A binder at this site had to satisfy a chemically mixed surface, where acidic and basic side chains lay among hydrophobic patches and exposed loop backbone. Covering such polar groups costs them their water, so the binder must offer suitable partners in return. The target was a KANL3/Tex30 alpha/beta hydrolase-like domain-containing protein from Bacillaceae, and the binder was a helical miniprotein of 84 residues.

Target sequence: MHDFNEGKVARNDESTINYTWICGKEKNNSICIMLPGLGYTTQRPLFHYATSVCLNENVDVLQVNYNYLENDAFKKLKHHEQDQWIYEDVKSVVETVLKDTEYGTYFILSKSIGTIPMAYEWNQGNFIDVAHTYGIWLTPLIKDEIVCNALSKTVIPSLYVIGTDDPHYKEELIASINENSTITGLVIPNANHGLEVKGDIKTSINIVNDVMASIETFIRKYKG

Starting binder: FSAEDKALMSEFKRLLVLLGASADKAERKELRRQIRAVAAKMDQEAFLEAFAQHFTEQGGLDDSEIDEVYAQVRLVEDGDTDDD

The predicted pose of the binder on its target:
């Protein structure tokens, strides 16, 4: 049914990034590029099920599987340098893996720290064509100015999902972002940065269901 | 790492274990406050190494606490007061 293409991209001697590129047997017109969190990998529930949603909708998937907790050079960088390092790694993976492959539609799905390189790319436009790109922002780091500005000012149709118990949740910031008519927001009462309610398993499962339904609707609308 | 760094890393990891075991909102808020205070004394290398050790010690299980604490501490380093 699908081809799983696993590999590595080395940007320099201290950066080698694993990726998984999942393709239909016949090339699909759309791809979703997935940018995980610091510890919340593409194997975790939100990305696992989002991958299944994409594949069911004939959208290819590129999982960018950076692992910064195990990179000593990364750990020695200052905060701003770490943000730039992540962006350069993501850019390197996308440009290398997709150098000979063009899609008509691109989705970028990011979570937490992964919203940093997404916001960088929104400002720079180096590896995606923003006229054919759509954004999905899970637990975006909206108290970080570059992320908030990206969501507030983008002309790229985008979906964001954030819980009211998320440390980045701020009513004023959400109100500002929601003034942008290109953005659709899902604000989940009492959900934390993992989009869970600690100690309430049933509610937490229902949240995953609601998030996947929103992603499915968004992808169906734009996948072409 | 210095002896002071190792003591801070050990305390940081202890607080992460307590946070992961807590479902009470008031207790979690106080634990996050204590975590921020410890993290403010740590340089970035020690901070991320303590995360890596915590993740390994928890068996590599998905622990949304790592990403949540990182997101919270990131605000402190940028001079933002965490309202969480």
């Amino acid at each position: 049914m699908h081809d799983f293409n696993e590999g590595k991209v080395a940007r320099n001697d201290e950066s080698t990034i694993n990726y998984t590129w999942i393709c239909g047997k016949e090339k699909n017109n759309s791809i979703c590029i997935m940018l995980p969190g610091l510890g919340y990998t593409t194997q975790r529930p939100l990305f696992h099920y989002a991958t299944s949603v994409c594949l069911n909708e004939n959208v290819d998937v590129l999982q960018v599987n950076y692992n910064y907790l195990e990179n000593d050079a990364f750990k020695k960088l200052k905060h701003h340098e770490q943000d730039q390092w992540i962006y350069e790694d993501v850019k390197s993976v996308v440009e290398t893996v997709l150098k000979d492959t063009e899609y008509g539609t691109y989705f970028i799905l990011s979570k937490s720290i992964g919203t940093i390189p997404m916001a960088y790319e929104w400002n720079q436009g180096n590896f995606i064509d923003v006229a054919h790109t759509y954004g999905i922002w899970l637990t975006p780091l909206i108290k970080d100015e570059i992320v908030c500005n990206a969501l507030s000012k983008t002309v790229i149709p985008s979906l964001y999902v954030i819980g009211t118990d998320d440390p980045h949740y701020k009513e004023e910031l959400i109100a500002s972002i929601n003034e942008n008519s290109t953005i659709t927001g899902l604000v989940i009462p009492n959900a934390n940065h993992g989009l869970e309610v600690k100690g309430d398993i049933k509610t937490s499962i229902n949240i995953v269901n609601d998030v996947m339904a929103s992603i499915e609707t968004f992808i169906r609308k734009y996948k072409g | 790492f210095s002896a002071e760094d190792k003591a801070l890393m050990s305390e940081f990891k202890r607080l992460l274990v307590l946070l992961g075991a807590s479902a009470d909102k008031a207790e979690r808020k106080e634990l996050r406050r204590q975590i921020r205070a410890v993290a403010a004394k740590m340089d970035q290398e020690a901070f991320l190494e303590a995360f890596a050790q915590h993740f390994t010690e928890q068996g590599g299980l998905d622990d949304s606490e790592i990403d949540e604490v990182y997101a919270q501490v990131r605000l402190v380093e940028d001079g933002d007061t965490d309202d969480d």

All structures and outcomes here were computed predictions, not measurements. Each variant was compared with the template, the best design up to that point.

## Variant 1: positions 21 and 58

The binder received two substitutions, A to K at position 21 in helix 1 and Q to R at position 58 in a loop. Neither original residue had a consistent target contact. The variant was a better predicted binder and became the template.

Neither new side chain engaged the target. Elsewhere, binder D63 gained a backbone hydrogen bond to target K198, while binder E65 exchanged its salt bridge with K198 for a hydrogen bond to target N192. The benefit may have been indirect and could not be assigned to either substitution.

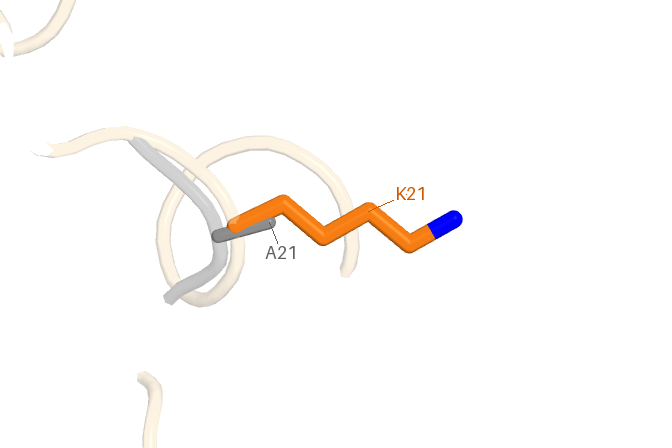
A to K at position 21, with the old side chain gray and the new one orange; target residues, blue in these close-ups, are too distant to appear. The close-ups each come from a single predicted structure, whose polar contacts are dashed; the text follows the consensus of the predictions, so the two can differ.

## Variant 2: position 30

E to A at position 30 shortened a helix 2 residue that lay clear of the target. Predicted binding was weaker.

The alanine made no contact either. Binder D63 replaced D62 as the salt-bridge partner of target R44, but the contacts gave no clear reason for the decline.

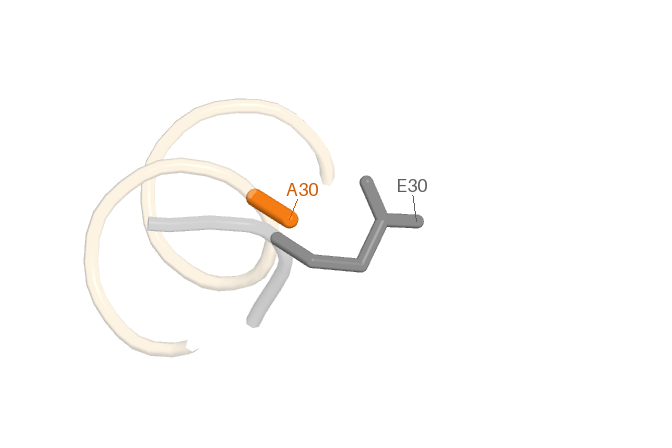
E to A at position 30, with no target residue near enough to draw.

## Variant 3: positions 63 and 64

Helix 4 received D to E at position 63 and S to N at position 64. The backbone of D63 had hydrogen-bonded to target K198, while S64 had no regular partner. The variant ranked far worse.

E63 lay against target G39 and took over the salt bridge to R44. N64 met target Y40 and G194 and hydrogen-bonded to E196. The new contacts may have come with a less favorable fit, though neither substitution could be singled out.

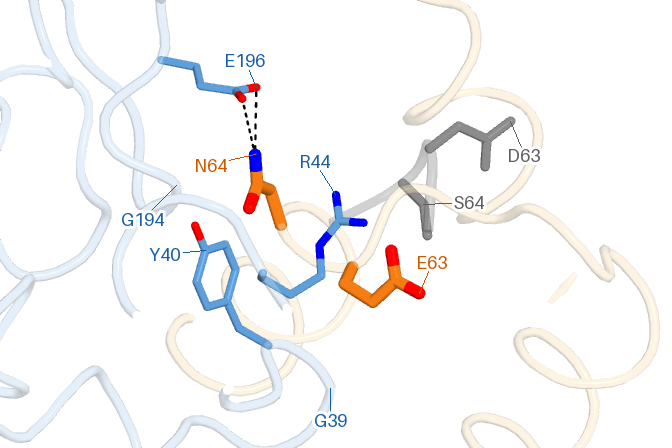
D to E at position 63 and S to N at position 64 near target G39, Y40, R44, G194 and E196, with the old binder overlaid on the new pose.

## Variant 4: position 80

D to L at position 80 altered a loop residue that only grazed target K143. This was predicted to destabilize the complex greatly.

Leucine grazed the same lysine. An acid may suit that positive neighborhood better than a hydrophobe, although so faint a contact hardly explained the size of the loss.

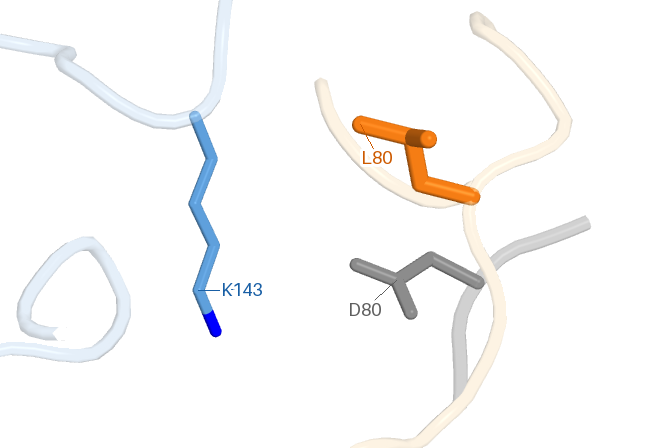
D to L at position 80 beside target K143.

## Variant 5: positions 28 and 63

R to K at position 28, in helix 2, accompanied D to E at position 63. R28 had rested against target K198 despite their like charges, and the D63 backbone had bonded to that lysine. The variant was a much poorer predicted binder.

K28 lost touch with the target, while E63 reached target G39, Y40 and R44. Sharing E63 with variant 3 suggested that the longer acid fitted this template badly, without proving it.

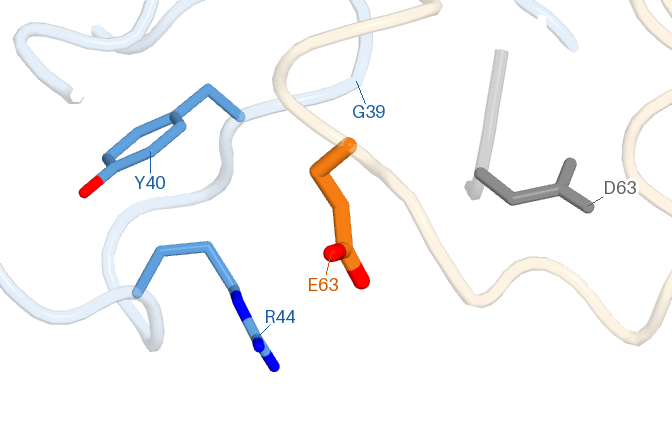
D to E at position 63 near target G39, Y40 and R44, with the old binder overlaid on the new pose.

## Variant 6: position 45

E to Y at position 45 replaced a helix 3 residue lying against target K75 and K76. The ranking was essentially unchanged, and the template was kept.

Tyrosine retained both neighbors and added target D72, so charge seemed dispensable here. The bonds from binder D62, D63 and E65 to target R44, K198 and N192, respectively, also disappeared, making their loss a weak explanation for earlier declines.

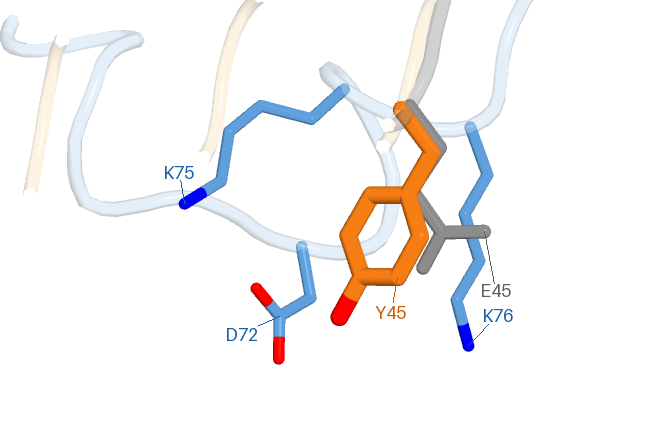
E to Y at position 45 among target D72, K75 and K76.

## Variant 7: position 65

E to Y at position 65 removed a helix 4 acid that hydrogen-bonded to target N192 and sat near the like-charged E196. Predicted binding was far weaker.

Tyrosine found no lasting partner, and binder R28 and D63 lost contact with target K198. A carboxylate probably suited this polar patch better than a bulky neutral ring.

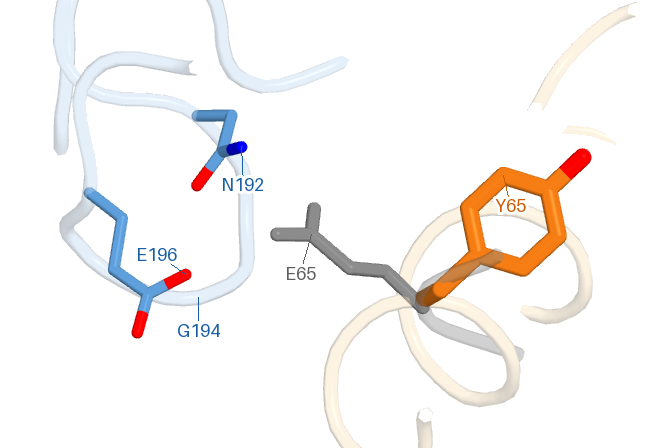
E to Y at position 65 near target N192, G194 and E196.

## Variant 8: position 72

Q to F at position 72 changed a helix 4 residue resting on target P167. The variant ranked far better and became the template, retaining K21 and R58.

Phenylalanine only brushed P167, but the binder shifted. Its R28 left target K198 and formed a salt bridge with D165. Its Q44 gave up a hydrogen bond to target Q82 and, along with binder L48, settled against K78. The gain probably came from this repositioning, which traded repulsion for attraction, more than from the ring's own contact.

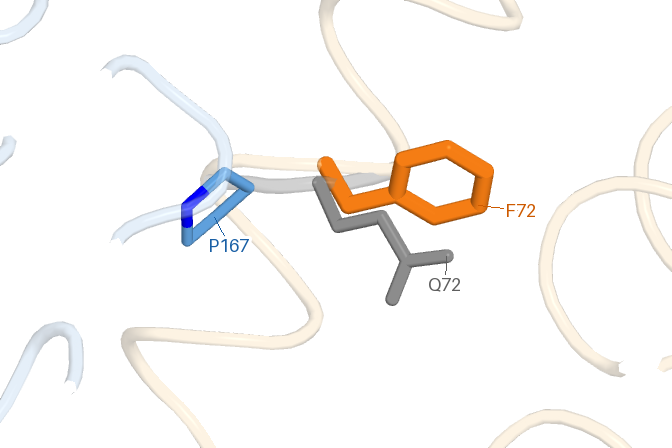
Q to F at position 72 beside target P167.

## Variant 9: positions 28 and 63

R to K at position 28 and D to E at position 63 were applied to the new template, where R28 paired with target D165 and D63 touched G39. Predicted binding stayed about level, so neither was kept.

K28 preserved the salt bridge, and E63 added one with target R44. The same pair had been costly in variant 5, suggesting that tolerance depended on the pose.

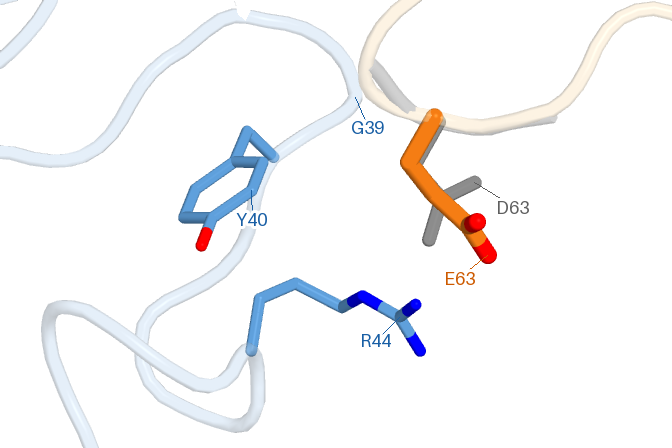
D to E at position 63 near target G39, Y40 and R44.

## Variant 10: position 28

R to K at position 28 was made alone, changing the binder's partner for target D165. The variant ranked about the same.

Lysine maintained the salt bridge, so either positive side chain appeared adequate in this pose.

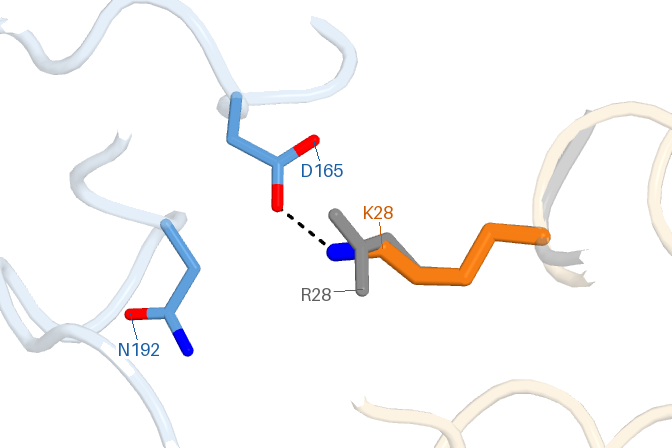
R to K at position 28 near target D165 and N192.

## Variant 11: positions 32 and 65

R to L at position 32, in helix 2, came with E to L at position 65. R32 had skimmed target D165 and P167, and E65 formed a salt bridge with K198 in this template. The pair was predicted to destabilize the complex severely.

Neither leucine engaged the target, and the D165 and K78 contacts gained in variant 8 vanished. Losing the acid was a plausible cause, given variant 7, but position 32 may also have contributed.

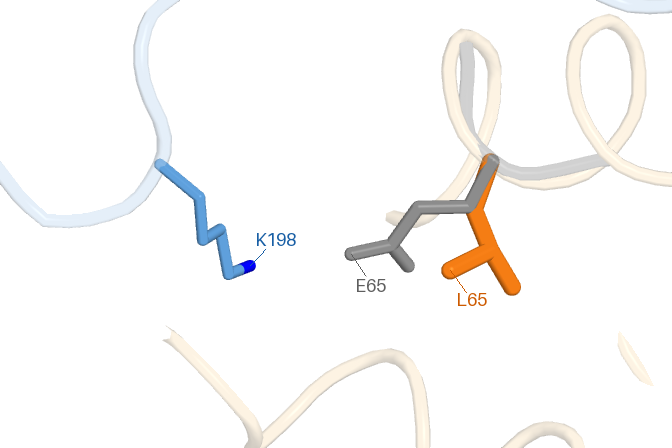
E to L at position 65 near target K198.

## Variant 12: position 23

A to Q at position 23 enlarged a loop residue touching target K198. Predicted binding hardly changed.

Glutamine kept that contact without adding a hydrogen bond, suggesting spare room but little to gain.

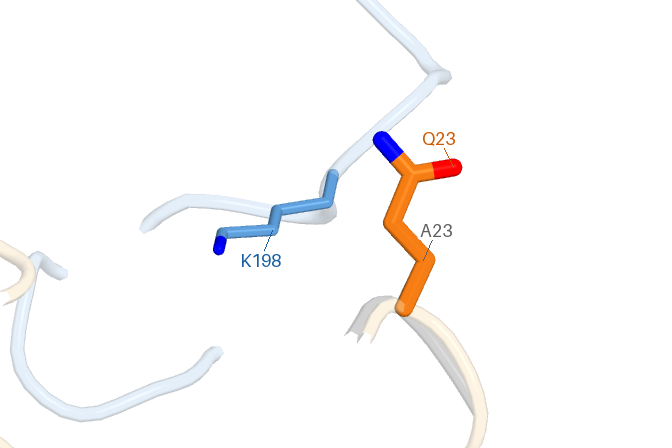
A to Q at position 23 beside target K198.

## Variant 13: positions 30 and 63

E to A at position 30, away from the target, was combined with D to E at position 63, which touched target G39. The variant was a comparable predicted binder.

A30 remained out of contact, and E63 again paired with target R44. That extra salt bridge brought no evident benefit, perhaps because it barely repaid the cost of displacing water.

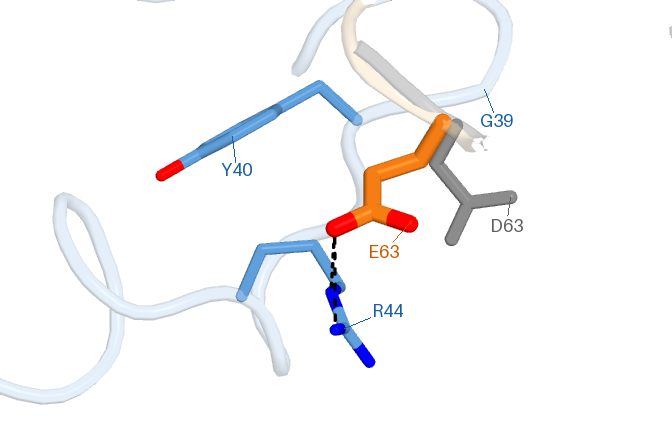
D to E at position 63 beside target G39, Y40 and R44.

## Variant 14: position 64

S to N at position 64 replaced a residue in faint contact with target Y40 and G194. The ranking held roughly steady.

Asparagine fitted more closely against both and hydrogen-bonded to target E196, apparently an even trade for bonds to water.

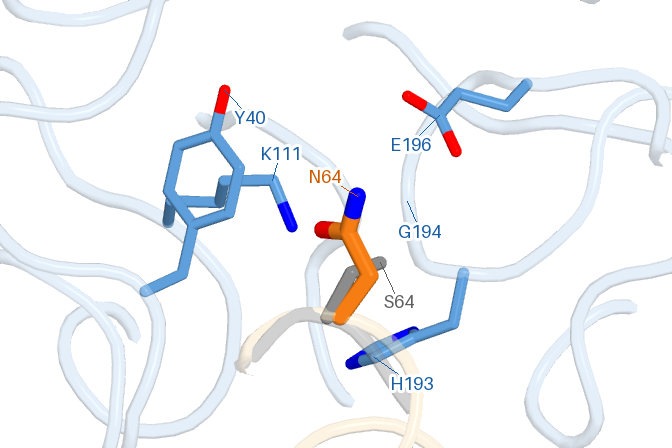
S to N at position 64 among target Y40, K111, H193, G194 and E196.

## Variant 15: positions 30 and 64

E to A at position 30, which had no target partner, joined S to N at position 64, at the edge of target Y40 and G194. Predicted binding was similar to the template's, and both were dropped.

N64 again bonded to target E196, and A30 touched nothing. The penalty seen in variant 2 did not recur in this setting.

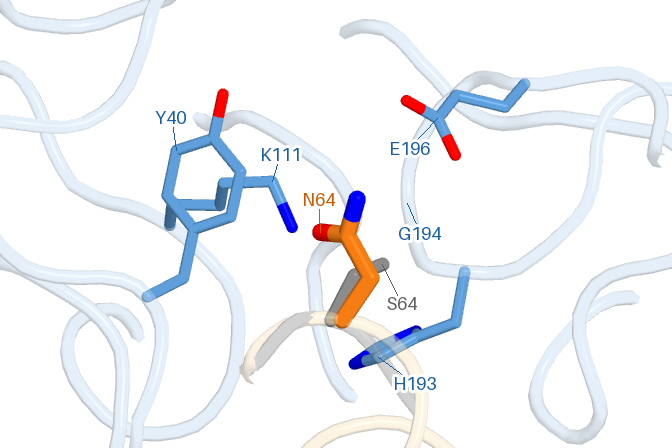
S to N at position 64 near target Y40, K111, H193, G194 and E196.

## Variant 16: positions 25 and 65

K to Y at position 25, in helix 2, was paired with E to D at position 65. K25 had lightly touched target D165, and E65 had a salt bridge to K198. The variant was a poorer predicted binder.

Y25 lay against D165, and D65 kept the salt bridge. Either the lost positive charge near D165 or the shorter reach of aspartate could have been responsible.

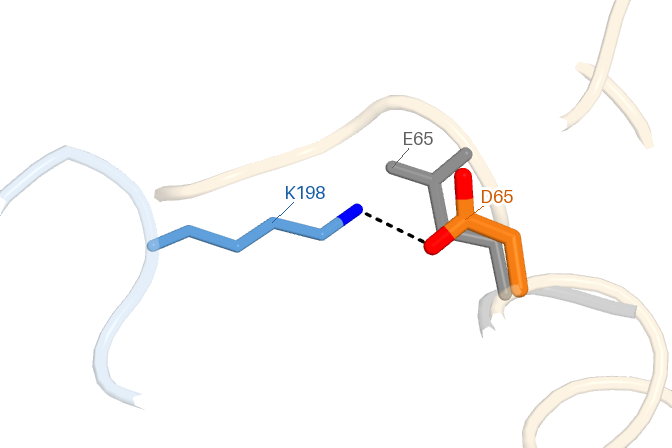
E to D at position 65 beside target K198.

## Variant 17: position 67

D to N at position 67 neutralized a helix 4 residue nestled against target G37, L38 and G39 and hydrogen-bonded to the backbone of L38, G39 and Y40. The variant ranked far worse.

The binder could no longer be placed reliably, so new contacts could not be interpreted. Clustered backbone NH groups favor an anion, and asparagine, despite its similar shape, probably could not satisfy this loop.

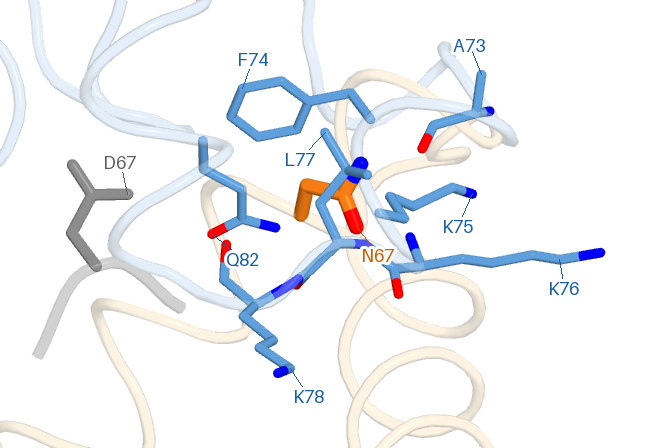
D to N at position 67, with the variant overlaid on the earlier pose and target A73 to K78 and Q82 drawn.

## Variant 18: position 82

D to S at position 82 removed a binder loop acid that formed a salt bridge with target K170. Predicted binding was much weaker.

Serine scarcely reached K170, and the D165 and K78 contacts from variant 8 were lost. The salt bridge probably helped hold the shifted pose.

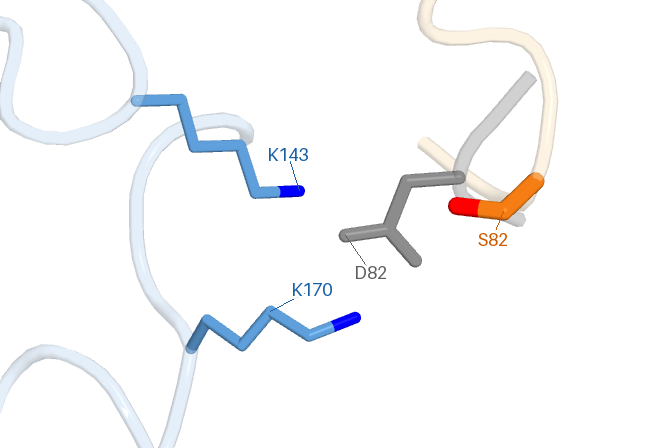
D to S at position 82 near target K143 and K170.

## The resulting design

Variant 8 was the best overall and a far better predicted binder than the start, with a confidently modelled interface. It carried A to K at position 21, Q to R at position 58 and Q to F at position 72.

Final binder: FSAEDKALMSEFKRLLVLLGKSADKAERKELRRQIRAVAAKMDQEAFLEAFAQHFTERGGLDDSEIDEVYAFVRLVEDGDTDDD

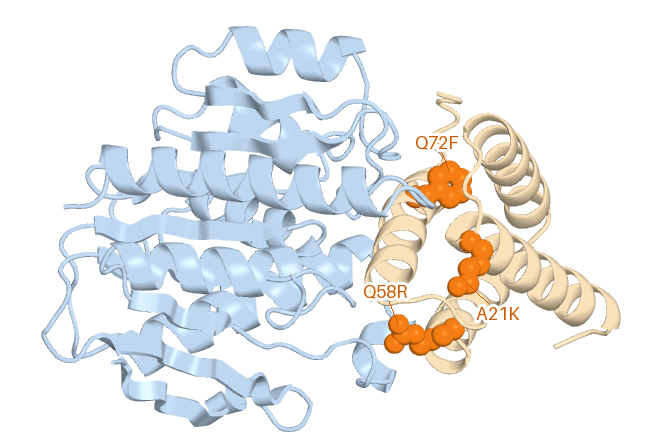
The whole final complex, with the target pale blue, the binder pale orange and side chains differing from the start as orange spheres.

The predictions favored aspartate at binder position 67 for the target's L38 to Y40 backbone, glutamate at 65 near K198, and aspartates at 82 and 80 near K170 and K143. They also favored phenylalanine at 72, apparently for the pose it produced, in which either arginine or lysine at 28 could pair with target D165.

Helix 4 carried much of the modelled interface. Its Y70 lay against target L38 and I113, and its R74 formed salt bridges with D83 and D144, though neither was varied. Extra contacts from binder positions 45, 63 and 64 brought no predicted gain. Above all, the predictions argued against replacing the acids at 65, 67, 80 and 82 with neutral side chains, even ones of similar shape.